Changing a nanobody against an EFTu/EF1A C-terminal domain protein

The starting design is a 119-residue nanobody (VHH) that sits against loops of its target, a translation elongation factor EFTu/EF1A C-terminal domain-containing protein from Luteimonas. The structures here are modelled, and every verdict on binding is a prediction drawn from them, with nothing measured.

Target sequence: MRKTSTLLAATVLSACAAAAANDAQPRGYGVGEEIPVTLTLHTSNGEPRGRQTPIFSKYRPTVSFAGGPEIVCSVSIPRQVRSIAPGQTAEASLNCQEAVAVAPAATGFVVLERGRQIGTGEVRLPPAP

Starting binder: QVQLAETGGGLVQPGGARTLSCAASESVSSFLFVGWYRQAPGKPRELVAEIRIDGDIDYGDSLKGRFTISRDNAANTVNLQMNNLAPEDTALYYCNAYTYRNGKNYDYWGQGTQVTVSS

Backbone model:
């Protein structure tokens, strides 16, 4: 009886030890916490068809991280970048209305307007300790 | 091809005020960004103030609330009101317009107007 509880505890301890020893552990971002990203907008006439105009800071699309639910996030674009036009890639940050967990093996996300995918990106995780 | 012409530079005493004006060959309300940059000798060019096409305004960090940017659609100008000028404001002031057209970004600069603040 107590040995079977040890197996469950060992499984949990093994997962915790692996998480402490490698970057497979998901990184959590709280509500309002800035998420560093690389963001690419689809071209205006691609598949899926992208936006016809650039985006700016304070743009509020929905975002699906690693195939998860759509959540509202605000985009911050560095002043020196100014805007992100269709077909462009830039470093930016997201600030989301819901908490997000990002696994190192699954850093991708999609950006949507009214359910239509208009861009993609990758979370820029800090290097593992 | 967008053309930008700056006026209003010159010599100013410390504590003085000056208005710079940028006349554009296209509507000043049609640019993604339109505004003012400055460059002092030996320093990089820096943002002074700019207006985004949706009306949002961004001021450079070094201004300390002394400068105000506006568009005058009737005159088709972008104006920079500078108050309480100090020697550190001495620079060549450039008008800048940034556009997105035909799938490309374009960045236009005027030739600049010198503002010199002397003691």
């Amino acid at each position: 009886m107590r040995k079977t509880s040890t197996l469950l505890a060992a499984t949990v301890l093994s997962a915790c030890a692996a998480a402490a020893a490698n970057d497979a552990q998901p990184r959590g971002y709280g509500v309002g916490e800035e998420i560093p990203v690389t963001l690419t907008l689809h071209t205006s006439n691609g598949e899926p068809r992208g936006r016809q105009t650039p985006i700016f800071s304070k743009y509020r699309p929905t975002v699906s991280f690693a195939g998860g639910p759509e959540i509202v996030c605000s985009v911050s674009i560095p002043r020196q970048v100014r805007s992100i036009a269709p077909g462009q890639t830039a470093e930016a940050s997201l600030n989301c209305q819901e908490a997000v967990a990002v696994a190192p093996a699954a850093t991708g996300f999609v950006v949507l307007e009214r359910g239509r995918q208009i861009g993609t990106g990758e979370v820029r995780l800090p290097p593992a300790p | 091809q967008v053309q930008l012409a700056e006026t209003g530079g010159g010599l100013v005493q410390p504590g003085g005020a000056r208005t710079l004006s940028c006349a554009a060959s296209e509507s000043v309300s049609s640019f993604l960004f339109v505004g003012w940059y400055r460059q002092a000798p030996g320093k990089p060019r820096e943002l002074v103030a700019e207006i985004r096409i949706d009306g949002d305004i961004d001021y450079g960090d070094s201004l300390k609330g002394r400068f105000t940017i506006s568009r005058d659609n009737a005159a088709n100008t972008v104006n920079l009101q500078m108050n309480n000028l100090a020697p550190e404001d001495t620079a060549l002031y450039y008008c800048n317009a940034y556009t997105y057209r035909n799938g490309k970004n374009y960045d236009y600069w005027g030739q600049g107007t010198q503002v010199t603040v002397s003691s």

Numbering runs sequentially along each chain and follows no antibody scheme. The binder's Leu32, Phe33, Arg52 and Ile53 gather around target Phe56, while its Tyr100 lies against target Pro54, Ala85 and Pro86. Target Arg82 meets the binder's Phe33, Glu50, Asn96, Tyr98 and Asp107, and further salt bridges reach target Lys58 and Arg79.

The first mutant is L32I/Y100I. Leu32, in CDR1, rests against target Phe56, and Tyr100, in CDR3, covers the target's proline and alanine patch. This variant is thought to leave the binder far less able to bind. The model cannot place it reliably, so its contacts are unknown. Isoleucine keeps both positions hydrophobic but branches near the backbone, and may fit either surface poorly.

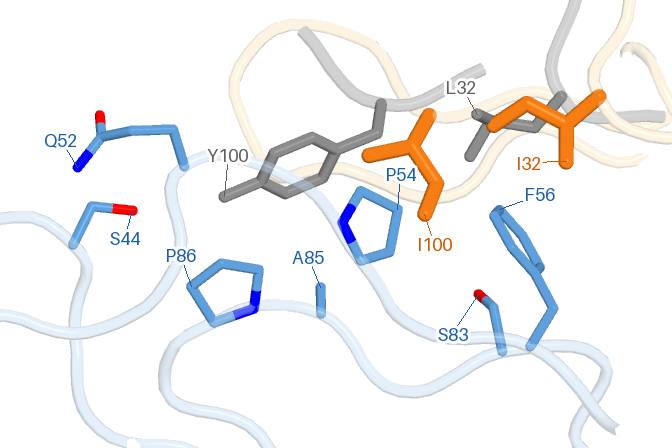
L32I and Y100I near target Pro54, Phe56, Ala85 and Pro86, with old side chains gray, new ones orange and target residues blue. Here and below, any dashes link polar atoms that lie close in one sampled model; the text goes by what most predictions agree on, which may be fewer bonds.

R52M/Y98K changes CDR2's Arg52, which lies against target Phe56 and hydrogen-bonds to the backbone of target Ser57, along with CDR3's Tyr98, which leans on target Arg82. From what the model says, the pair likely diminishes binding greatly. No dependable pose emerges. Methionine cannot donate that hydrogen bond, though the lysine may also contribute.

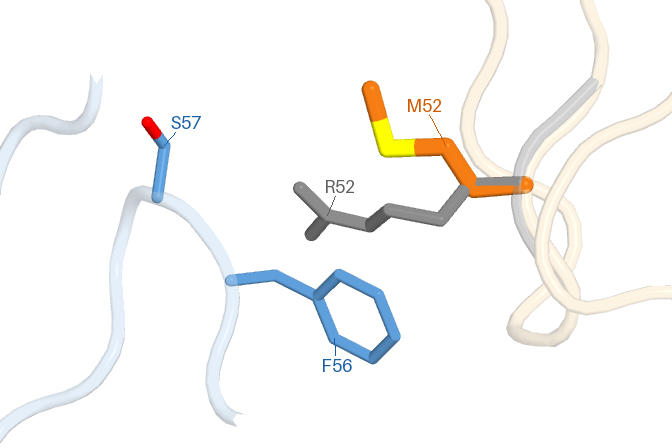
R52M overlaid on the earlier pose, beside target Phe56 and Ser57.

Y98D/N105T again replaces the tyrosine against target Arg82, and also CDR3's Asn105, which only grazes target Ala85 and Gln88. Versus the best design so far, it is predicted to bind better, and both changes are kept. Asp98 forms a salt bridge with Arg82, while Thr105 brushes target Ser83. The new charge pair is a plausible reason, but neither change is tried alone.

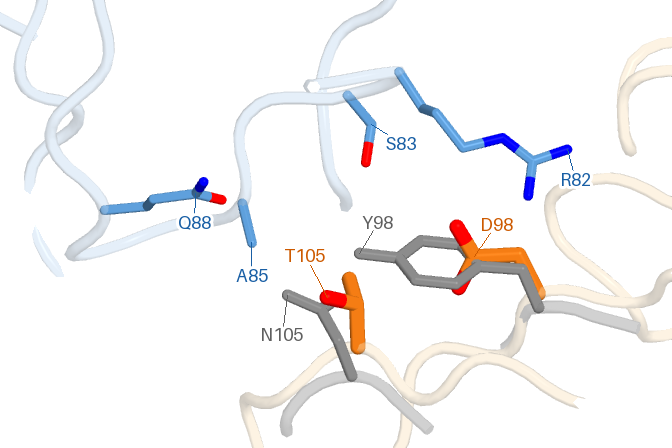
Y98D and N105T with target Arg82, Ser83, Ala85 and Gln88.

I57L/D98R alters CDR2's Ile57, which has no lasting contact with the target, and the aspartate now paired with target Arg82. With these in place, the binder is expected to outperform the best design so far, and both are carried forward. Leu57 stays out of contact. Arg98 lies along Arg82 and hydrogen-bonds to target Ser83 and the backbone of target Val81. Those bonds may outweigh the closeness of two positive charges. Since both aspartate and arginine appear in improved mutants, polar contact may matter more here than the sign of the charge.

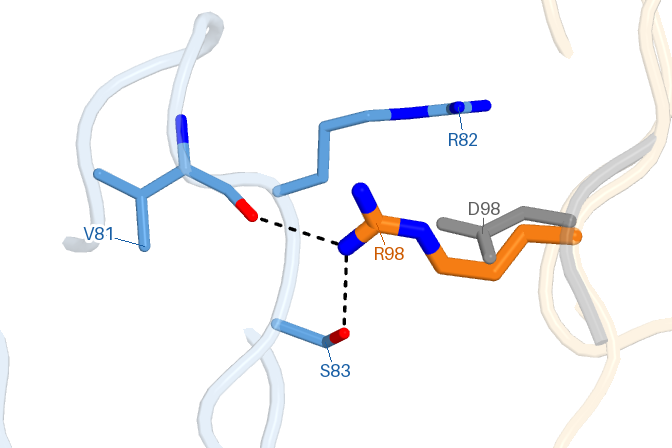
D98R with target Val81, Arg82 and Ser83.

F33W/Y100E changes CDR1's Phe33, which touches both Phe56 and Arg82 of the target, and Tyr100 on the proline patch. The binder ends up with far worse predicted binding. Its position on the target is uncertain. Tryptophan may crowd the site, and glutamate brings charge to a largely nonpolar surface.

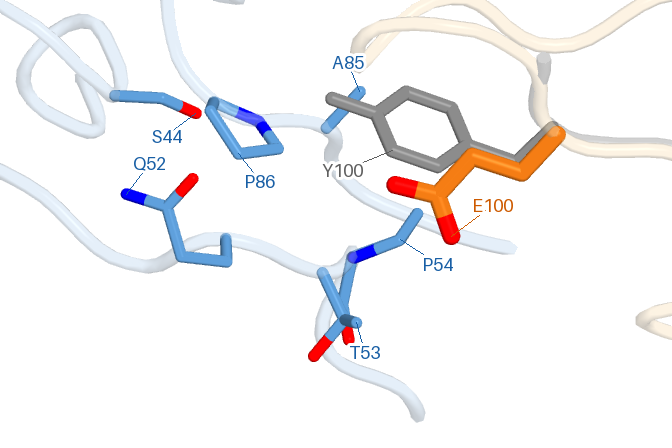
Y100E overlaid on the earlier pose, near target Pro54, Ala85 and Pro86.

F33L/Y100K replaces the same two rings, one touching target Phe56 and Arg82, the other the prolines. If tested, it should come out far behind the best design so far. Again the model settles on no arrangement. Both flat aromatic faces are gone, and either loss could be responsible.

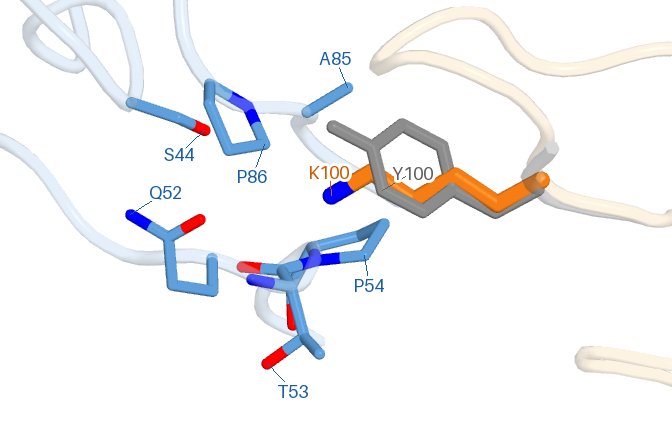
Y100K overlaid on the earlier pose, near target Pro54, Ala85 and Pro86.

R52H/Y100L changes the arginine at target Phe56 and Ser57 and the tyrosine over Pro54, Ala85 and Pro86. This variant is thought to be far less able to bind. It has no trustworthy pose. Histidine may be too short to reach the Ser57 backbone, and leucine lacks the ring that typically stacks well against proline.

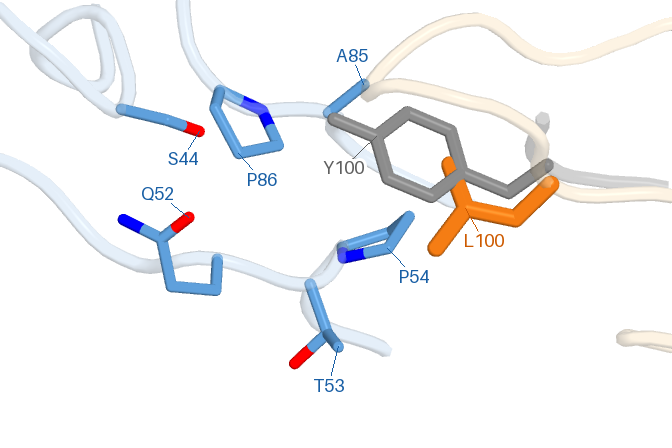
Y100L overlaid on the earlier pose, near target Pro54, Ala85 and Pro86.

D56E/Y100N involves CDR2's Asp56, which forms a salt bridge with target Lys58, and Tyr100 on its patch. According to the model, it likely weakens binding sharply. The new contacts cannot be read reliably. Glutamate keeps the charge, so suspicion falls more on the small, polar asparagine, although the longer acid could also fit badly.

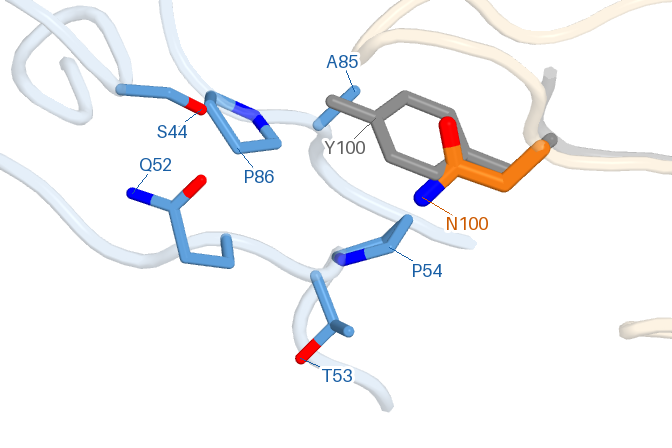
Y100N near target Pro54, Ala85 and Pro86.

D56V/Y100V puts valine in place of both the partner of target Lys58 and the ring on the prolines. Against the best design so far, it is computed to bind far worse. No convincing complex results. Valine cannot form the salt bridge and probably covers too little of the patch.

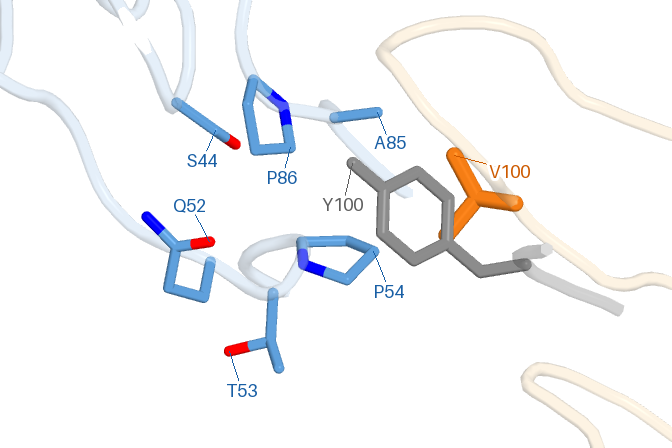
Y100V near target Pro54, Ala85 and Pro86.

R52Y/D58E changes Arg52, at target Phe56 and Ser57, and CDR2's Asp58, which pairs with target Arg79. With these in place, the binder is predicted to fall far short of the best design so far. Tyr52 still touches Phe56 but lacks the Ser57 bond, and Glu58 keeps the bridge to Arg79. Elsewhere, binder Leu47 loses contact with Arg79, and binder Asp56 and Asp107 lose their bridges to target Lys58 and Arg82. This suggests that keeping local contacts can still shift the wider interface.

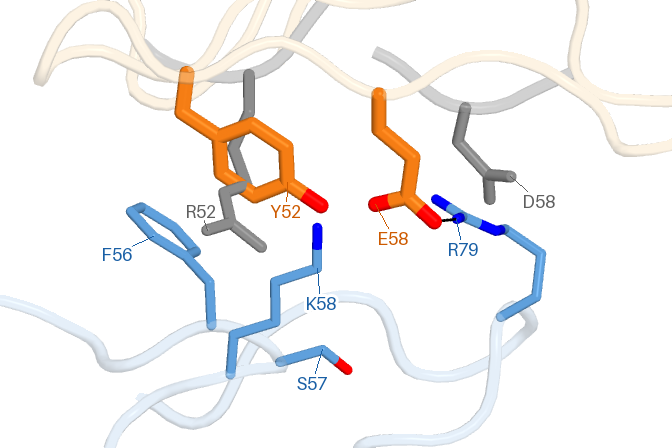
R52Y and D58E with target Phe56, Ser57, Lys58 and Arg79.

D56S/D107E changes two salt-bridging acids, Asp56 at target Lys58 and CDR3's Asp107 at target Arg82. Predicted binding ends up much worse. The model gives no firm placement. Serine removes one charge pair, and glutamate's extra length may disturb the other.

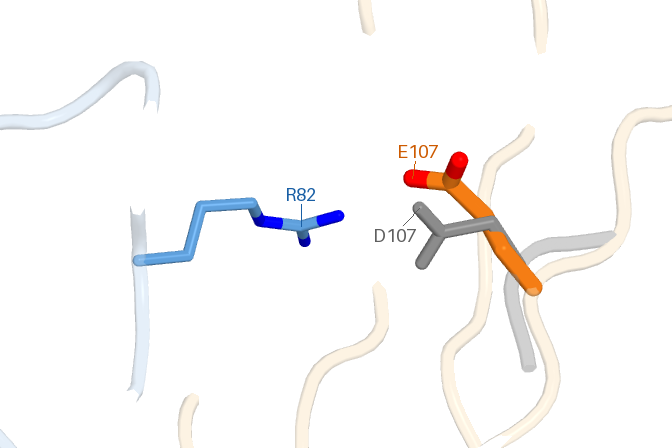
D107E overlaid on the earlier pose, beside target Arg82.

R52Q/T105F replaces the arginine at target Phe56 and Ser57, and Thr105, which in the best design so far just skims target Ala85. In a test, it would be expected to trail that design by a wide margin. Its pose is unresolved. Glutamine lacks arginine's reach and charge, and phenylalanine may be too bulky for this edge.

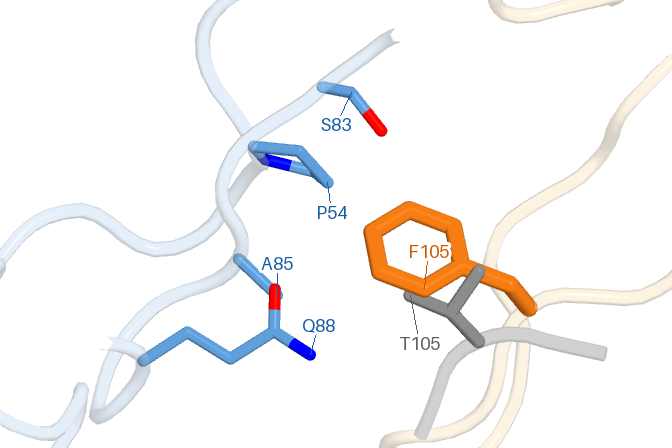
T105F near target Pro54, Ser83, Ala85 and Gln88.

V28I/E50Q changes CDR1's Val28, which makes no regular contact with the target, and CDR2's Glu50, which forms a salt bridge with target Arg82. This variant is thought to leave the binder better able to bind, and both changes are kept. Ile28 remains out of contact, while Gln50 hydrogen-bonds to Arg82. A neutral partner appears sufficient, perhaps because binder Asp107 still supplies a negative charge. The contacts do not explain the gain itself.

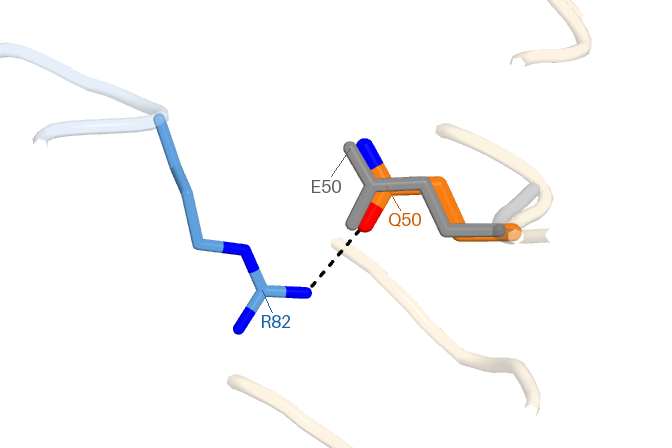
E50Q with target Arg82.

R52K/N96K changes Arg52, at target Phe56 and Ser57, and CDR3's Asn96, which hydrogen-bonds to target Arg82. The model indicates a likely large loss of binding. It finds no credible pose. Lys52 keeps the charge but lacks arginine's flat, hydrogen-bonding end, and Lys96 may repel Arg82.

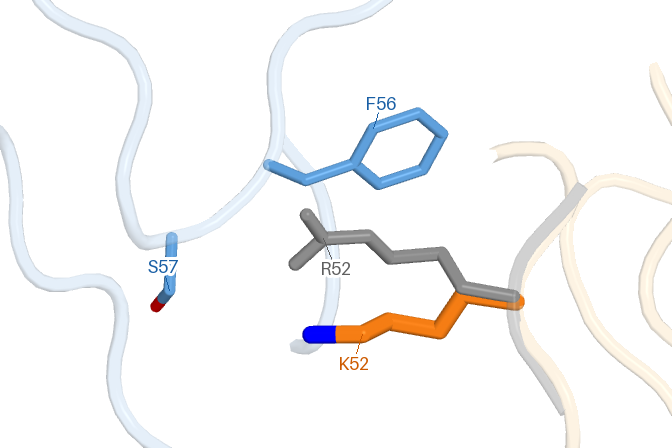
R52K overlaid on the earlier pose, beside target Phe56 and Ser57.

F33W/Y100H swaps the rings at target Phe56 and Arg82 and on the proline patch for other aromatics. Compared with the best design so far, it is predicted to bind far worse. Its placement is again uncertain. Aromatic character alone seems insufficient, as tryptophan may be too large or histidine too small and polar.

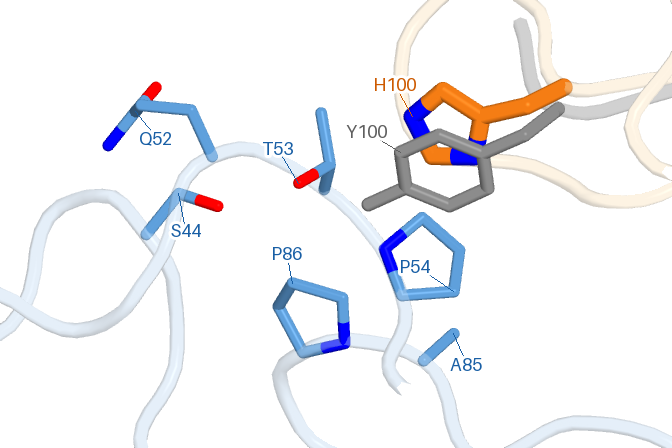
Y100H overlaid on the earlier pose, near target Pro54, Ala85 and Pro86.

The overall best design carries V28I/E50Q/I57L/Y98R/N105T. It has a confidently modelled interface and is predicted to bind far better than the start.

Final binder: QVQLAETGGGLVQPGGARTLSCAASESISSFLFVGWYRQAPGKPRELVAQIRIDGDLDYGDSLKGRFTISRDNAANTVNLQMNNLAPEDTALYYCNARTYRNGKTYDYWGQGTQVTVSS

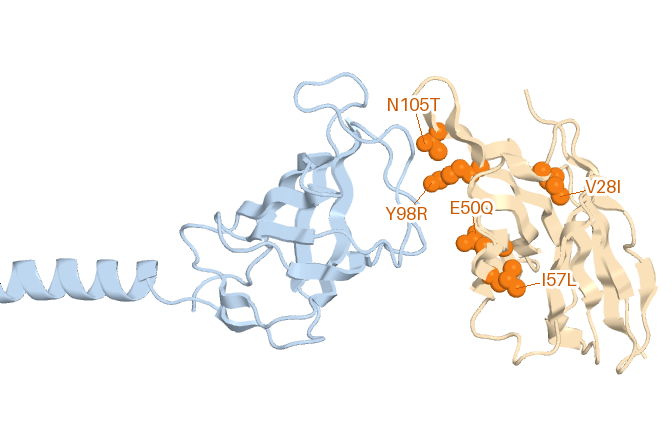
The final complex, with the target pale blue, the binder pale orange and side chains that differ from the start as orange spheres.

For this target, the predictions favor a binder that keeps Tyr100 over target Pro54, Ala85 and Pro86, and Arg52 against target Phe56 with its bond to the Ser57 backbone. Every mutant replacing either fares far worse, though always alongside a second change. Hydrophobic Leu32, Phe33 and Ile53 complete the surroundings of Phe56. The target's positive side chains call for short acids, with binder Asp56 at Lys58, Asp58 and Asp61 at Arg79, and Asp107 at Arg82.

The room for improvement appears to lie around target Arg82, where the predictions favor neutral hydrogen-bonding partners at binder positions 50 and 96 and an arginine at 98 that reaches target Val81 and Ser83. They argue against resizing the rings at 33 and 100, removing the acid at 56, or assuming that a similar side chain can stand in for Arg52.